Mutating a nanobody against a Toprim domain-containing protein

The target was a Toprim domain-containing protein from Bacillota, possibly a single domain of it.

Target sequence: MRGSDKRYAFSLPANGDNTELHLFESAIDLLSYCTLAQLQGKDWRQVHLLSLAGIHGPAADKDESAIPVALLSYLNCYPQIQRLALHLDNDEPGRLAAAMIQQQLGQTYSTVNAPPARKDVNDDLMVYRKQREAASR

Starting nanobody, numbered sequentially and not by an antibody scheme: QVQLQESGGGLVQAGGSLRLSCAASGYDVDYYLNGWYRQAPGKEREFVAAIIVGGRTKYADSVKGRFTISRDNAKNTVYLQMNSLKPEDTAVYYCAASRRYSGDPDYWGQGTQVTVSS

Folding the sequences together gives this model.
């Protein structure tokens, strides 16, 4: 397999002219977010969803950590985006990547760091399902 | 190899217009911060304008409303449209690029002279 072209990561564009983009580390986390939204009665088609697909690497020096190419490509394709919600993994690499994105884009975009409660969004989905099952007896 | 080549400078009367071009190679302009700086004789180089991801722009206060930065991704070229030129706009104009959106630019062109006469 050739090296991945990080410009073409998995995404689900929003319907219409929606201005909000949600970022995930993996397609599984992105899809788990969609499932959570659906279970909570939210329409996940109202926001842009983008997986960075392991684009952020190890904890590099902030000055050398470039913004993931997939994010740059997406923002160029959808210039209407104004708001970024960061759902990267709740571990040190994920927190460093989120901080770097906020540092570099936060004066241009409205950014919100909203990491999962557990390690990743998929784990949060599993916990949510377990809680719903317990509540229904 | 990143290279930046400015063109479009020259002599123009006050109130006139010029359009500067910066032909870039070795990188894609839509993935970098691209900007224009200028340096008048005996003065420090100063920021003029920048364009970043999504086509968003920033301008120095002294040029807002008169200058417009733009890019053409197909030609990999960045432009500076300068309208309502004043003698104080006289300077060497430099195209610059950075992979990061903070700190000083990583790459510079050779510069193009703009001279605005009274």
């Amino acid at each position: 397999m050739r090296g991945s072209d990080k410009r073409y990561a998995f995404s689900l564009p929003a319907n219409g002219d929606n201005t909000e983009l949600h970022l995930f580390e993996s397609a599984i986390d992105l899809l788990s977010y969609c499932t959570l939204a659906q279970l909570q009665g939210k329409d996940w088609r109202q926001v842009h969803l983008l997986s960075l697909a392991g684009i952020h690497g190890p904890a590099a020096d902030k000055d050398e950590s470039a913004i993931p190419v997939a994010l740059l490509s997406y923002l160029n394709c959808y210039p209407q985006i104004q708001r970024l919600a960061l759902h990267l993994d709740n571990d040190e690499p994920g927190r460093l990547a989120a901080a770097m994105i906020q540092q570099q884009l936060g004066q241009t975009y409205s950014t919100v760091n909203a990491p999962p409660a557990r390690k990743d969004v998929n784990d949060d989905l599993m916990v949510y399902r377990k809680q719903r099952e317990a509540a229904s007896r | 190899q990143v290279q930046l080549q400015e063109s479009g400078g020259g002599l123009v009367q006050a109130g006139g217009s010029l359009r500067l071009s910066c032909a870039a190679s070795g990188y894609d302009v839509d993935y970098y911060l691209n900007g224009w700086y200028r340096q008048a004789p005996g003065k420090e180089r100063e920021f003029v304008a920048a364009i970043i991801v999504g086509g968003r722009t920033k301008y120095a206060d002294s040029v807002k409303g008169r200058f417009t930065i733009s890019r053409d991704n197909a030609k990999n070229t960045v432009y500076l449209q300068m309208n309502s030129l004043k003698p104080e706009d006289t300077a060497v104009y430099y195209c610059a690029a950075s992979r990061r959106y903070s700190g000083d630019p990583d790459y510079w062109g050779q510069g193009t002279q703009v001279t605005v006469s009274s």

All structures and effects described here were predicted by computer and assessed at the interface, not measured.

The first mutant combined D30I in CDR1 with R100Y in CDR3. Binder D30 had made a backbone hydrogen bond to target N76, and R100 had grazed target K62, D63 and Q104. In silico, the mutant greatly underperformed the starting design, which remained the template, the best design so far. No reliable binding mode emerged, so neither mutation could be singled out.

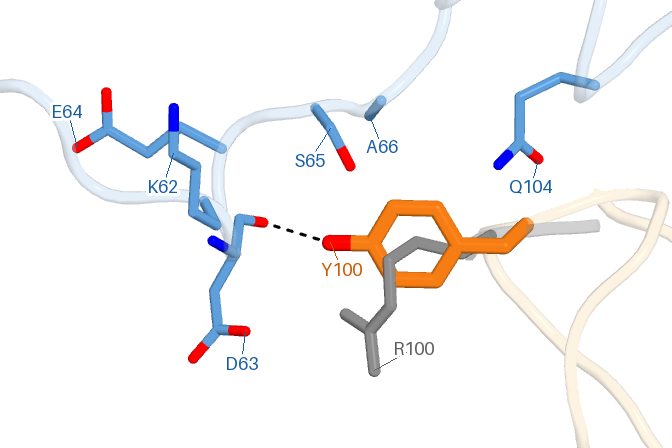
R100Y near target K62, D63 and Q104, with the old side chain gray, the new one orange and target residues blue. Each close-up shows one of several predicted models, with close polar atoms joined by dashes; a bond that most other predictions lack is treated as absent in the text.

The next mutant paired G54Y in CDR2 with R100N. G54 had hydrogen-bonded through its backbone to target N76, while R100 lay loosely beside target D63. It underperformed the template by a wide margin and could not be placed with confidence. A tyrosine ring may have needed room that the glycine site lacked.

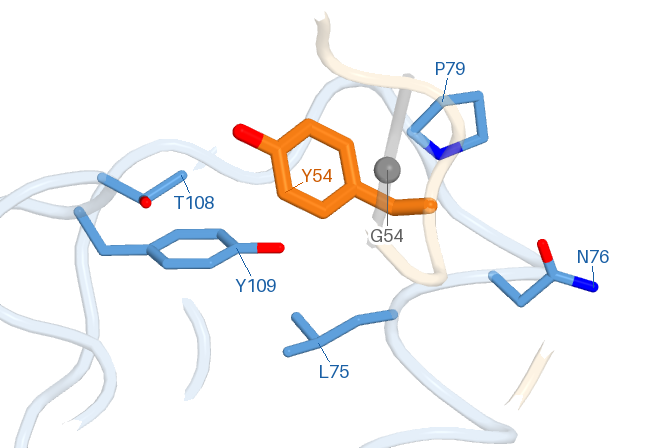
G54Y beside target L75, N76, P79 and Y109.

D30A was tried with Y101K in CDR3. D30 had its backbone bond to target N76, and Y101 had rested against target L72, Q104 and L105, with a backbone hydrogen bond to Q104. This pair also underperformed heavily. Its pose was uncertain, perhaps because a charged lysine suited the target's leucines poorly.

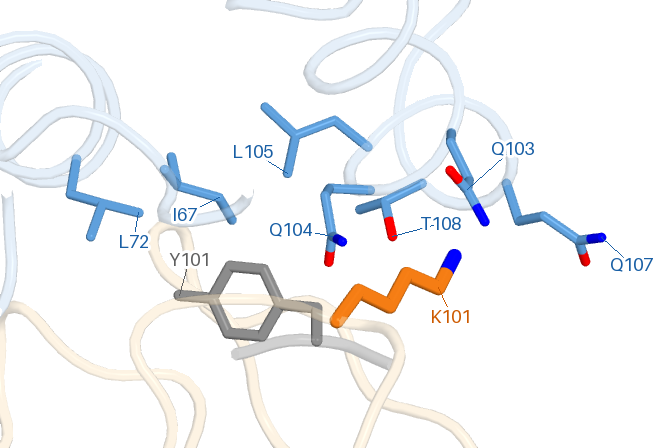
Y101K near target L72, Q104 and L105.

R99Y and Y101R both altered CDR3, where R99 had only brushed target E64 and Y101 had covered target L72, Q104 and L105. The template far outperformed this mutant. No dependable complex was predicted. Charge at position 101 was again a possible cause, as was the loss of R99.

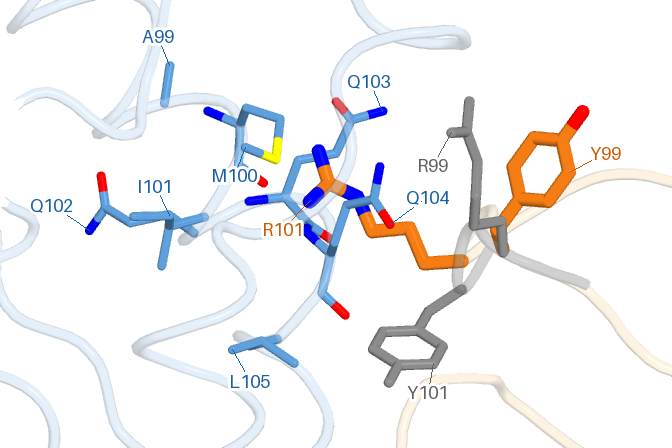
Y101R and R99Y laid onto the template's pose, near target Q103, Q104 and L105.

In CDR2, I52Y replaced a residue that had touched target T108, and G54V replaced the glycine bonded to target N76. The mutant underperformed severely and had no well-defined position on the target. Both mutations added bulk, so crowding was a plausible explanation.

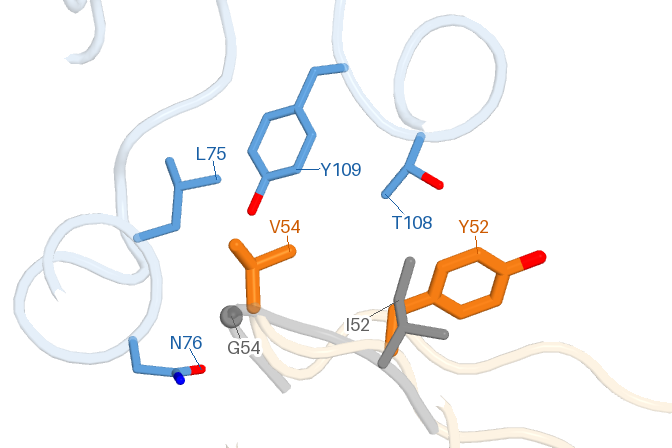
G54V and I52Y laid onto the template's pose, beside target L75, N76, T108 and Y109.

Y31H in CDR1 came with Y101L. Y31 had contacted target R7, L72 and S73, and Y101 had contacted target L72, Q104 and L105. This mutant outperformed the template in silico and replaced it. The pose shifted: H31 lay against target V69 and S73, and L101 kept only the backbone bond to target Q104. Binder L33 reached target L72 and V53 reached target L105 and T108, while I52 left target T108 and R56 lost its hydrogen bonds to the target backbone. Smaller side chains may have let the nanobody settle differently on this hydrophobic surface, though neither mutation was tested alone.

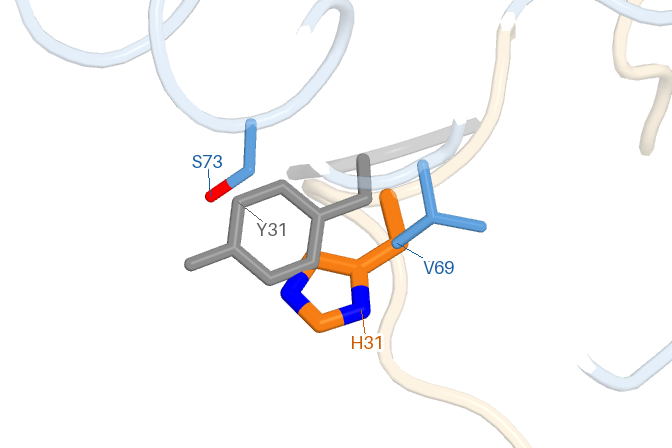
Y31H beside target V69 and S73, with the old binder laid onto the new pose.

V53F and G54D were made on this new template. V53 had nestled among target L72, L75, L105, T108 and Y109, and G54 still bonded to target N76. The mutant underperformed sharply, with no trustworthy pose. Phenylalanine may have overfilled the valine's site, or position 54 may have had no space for a side chain.

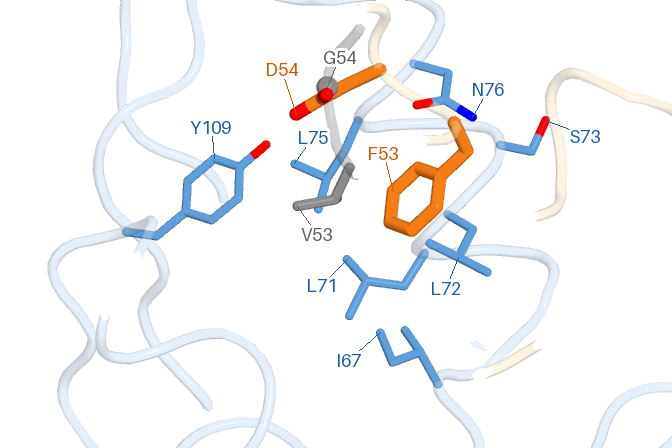
V53F and G54D laid onto the template's pose, near target L72, L75, N76 and Y109.

S102T changed a CDR3 serine that had made only glancing contact with target Q104. It performed about level with the template and was not kept. Threonine touched Q104 just as lightly, so its extra methyl group apparently found little to do.

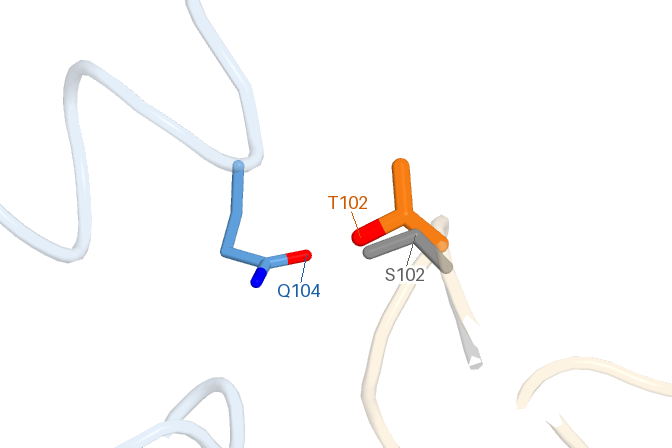
S102T beside target Q104.

L33F in CDR1 was combined with Y107W in CDR3. L33 had leaned on target L72, and Y107 on target A59. The mutant underperformed. F33 touched target I67 as well as L72, and binder R56 regained a bond to the backbone of target I81, but W107 had no steady partner. Binder V53 also lost target L105 and T108, and R99 lost target L72. The larger rings may have displaced neighbouring contacts worth more than those they added.

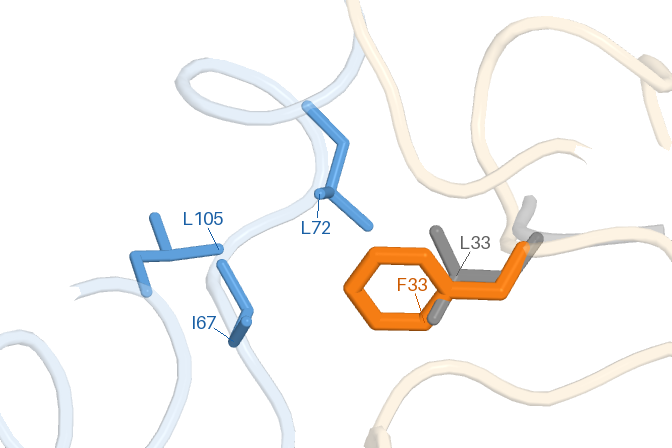
L33F among target I67, L72 and L105.

D28Y altered a CDR1 residue that had no consistent contact with the target. The mutant outperformed the template and was carried forward. Y28 lay against target R7, which also gained a salt bridge from binder D30 and contact with H31, including a hydrogen bond to the R7 backbone. Binder L33 lost target L72, and V53 and R56 lost target T108. Aromatic rings pair well with arginine, and the tyrosine probably helped organize CDR1 around R7.

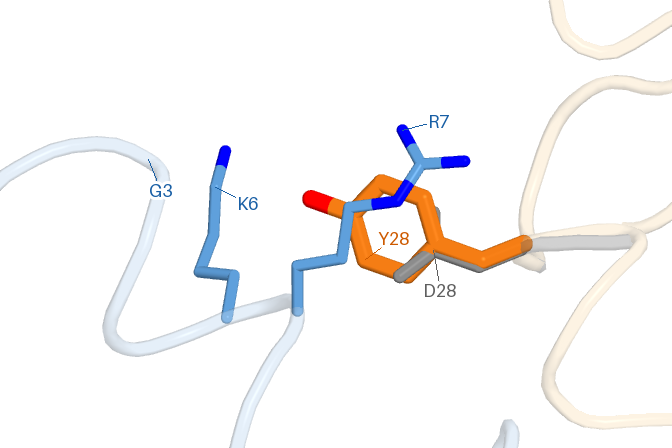
D28Y near target K6 and R7, with the old binder laid onto the new pose.

D30I was then paired with L101V. D30 had held the salt bridge to target R7 and a backbone bond to target N76, and L101 a backbone bond to target Q104. Together they outperformed the template in silico, and both were retained. The two backbone bonds survived, and I30 fitted against target R7, Y8, S73 and N76. Binder V53, R100 and Y107 gained contact with target T108, Q104 and A60, respectively, while H31 lost target S73 and G54 its bond to target N76. Nonpolar packing at position 30 may have outweighed an exposed salt bridge, though V101 could have contributed. The earlier result with D30I had evidently depended on its partner mutation or its template.

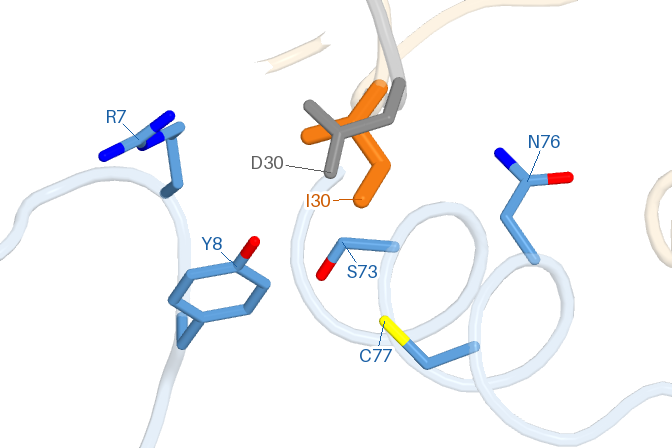
D30I among target R7, Y8, S73 and N76.

I30Y put a ring in place of the isoleucine touching target R7, Y8, S73 and N76. It greatly underperformed the template. Y30 kept only the backbone bond to N76. Binder G54 regained its own bond to N76, but framework N73 lost a backbone hydrogen bond to target R7. Tyrosine was probably too large for this niche.

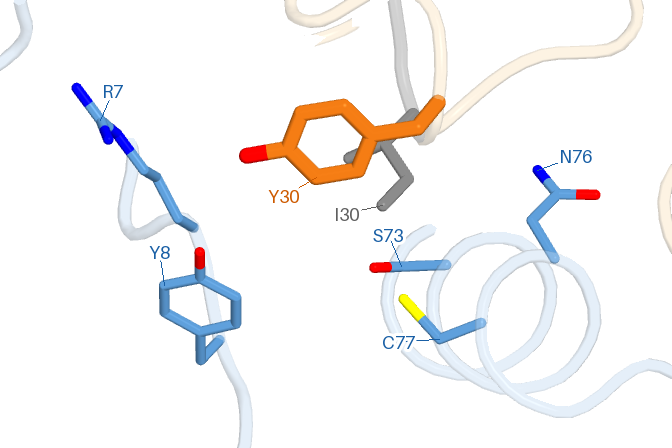
I30Y near target R7, Y8, S73 and N76.

I30T exchanged the same isoleucine, with the same contacts, for a smaller, polar residue. This mutant underperformed too, though less severely. Again only the backbone bond to target N76 remained. Threonine is branched like isoleucine, which suggested that the site also needed enough nonpolar surface.

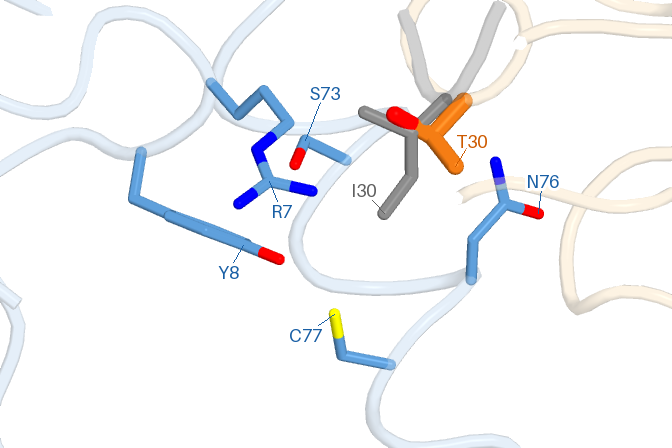
I30T near target R7, Y8, S73 and N76.

Y32F removed the hydroxyl from a CDR1 tyrosine that had hydrogen-bonded to target D61. The template outperformed it by a large margin. F32 touched target P58 instead, and binder Y107 lost its packing and hydrogen bonds with D61. The hydroxyl seemed to hold D61 where both tyrosines could engage it.

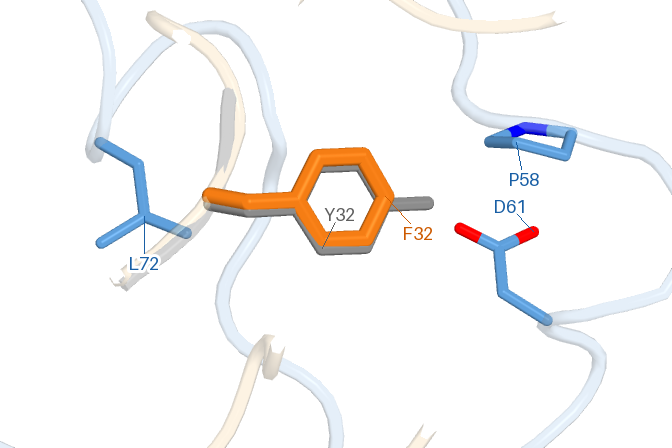
Y32F beside target P58, D61 and L72.

R100K replaced an arginine that by now contacted target D63, S65 and Q104 and formed a salt bridge with D63. The mutant roughly matched the template and was not adopted. K100 lost Q104 but kept the rest, suggesting that positive charge mattered more here than arginine's shape.

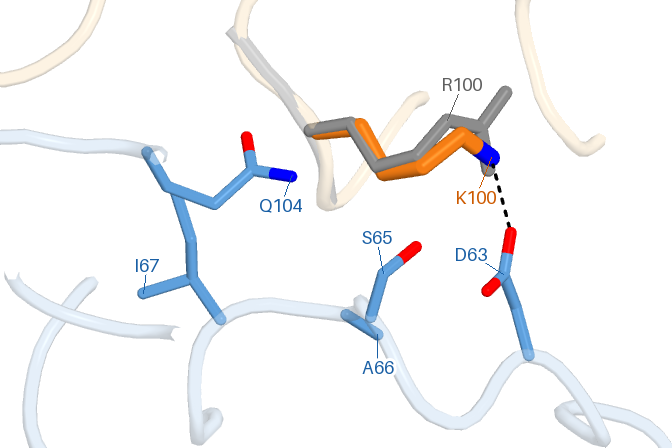
R100K near target D63, S65 and Q104.

G54I was combined with Y107D. G54 had skimmed target L75, N76, P79 and Y109, while Y107 had lain against target A60 and D61, hydrogen-bonding to the latter's side chain and backbone. The mutant underperformed drastically and gave no credible pose. Isoleucine may have crowded CDR2, and aspartate may have been repelled by target D61.

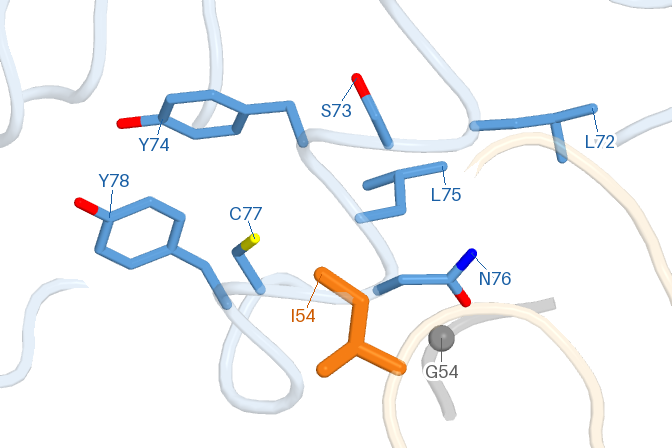
G54I laid onto the template's pose, near target L72, L75 and N76.

The best design overall carried D28Y, D30I, Y31H and Y101V, the last by way of leucine. It far outperformed the starting nanobody in silico, and its interface was predicted with confidence.

Final sequence: QVQLQESGGGLVQAGGSLRLSCAASGYYVIHYLNGWYRQAPGKEREFVAAIIVGGRTKYADSVKGRFTISRDNAKNTVYLQMNSLKPEDTAVYYCAASRRVSGDPDYWGQGTQVTVSS

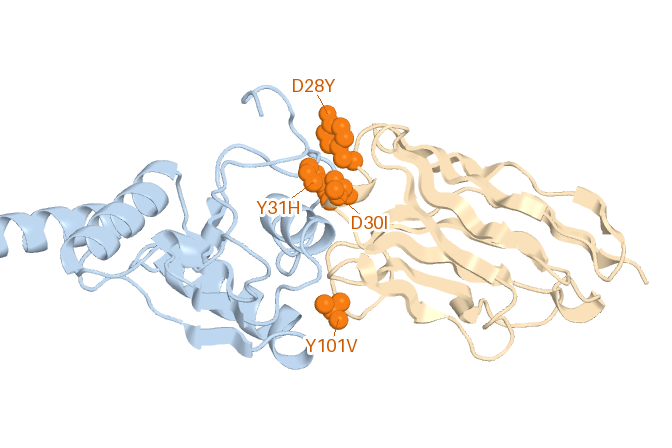
The final complex, with the target pale blue, the binder pale orange and side chains that differ from the start as orange spheres.

Against this target, the predictions favored a CDR1 gathered around target R7: an aromatic residue at binder position 28, a medium-sized nonpolar side chain at 30, and H31 bonding to the R7 backbone. The target's acidic loop called for hydrogen-bond donors and positive charge. Binder Y32, Y107 and R99 all engaged target D61, and either arginine or lysine at 100 paired with target D63. On the target's helices, compact nonpolar residues were favored, with binder V53 against target L75, L105, T108 and Y109, and V101 bonding through its backbone to target Q104.

The clearest things to avoid, each isolated by a single mutation, were removal of the binder's Y32 hydroxyl and tyrosine or threonine at position 30. Paired mutations argued more tentatively against replacing G54 or Y107, placing positive charge at 101, or putting aromatic rings at 33, 52 or 53.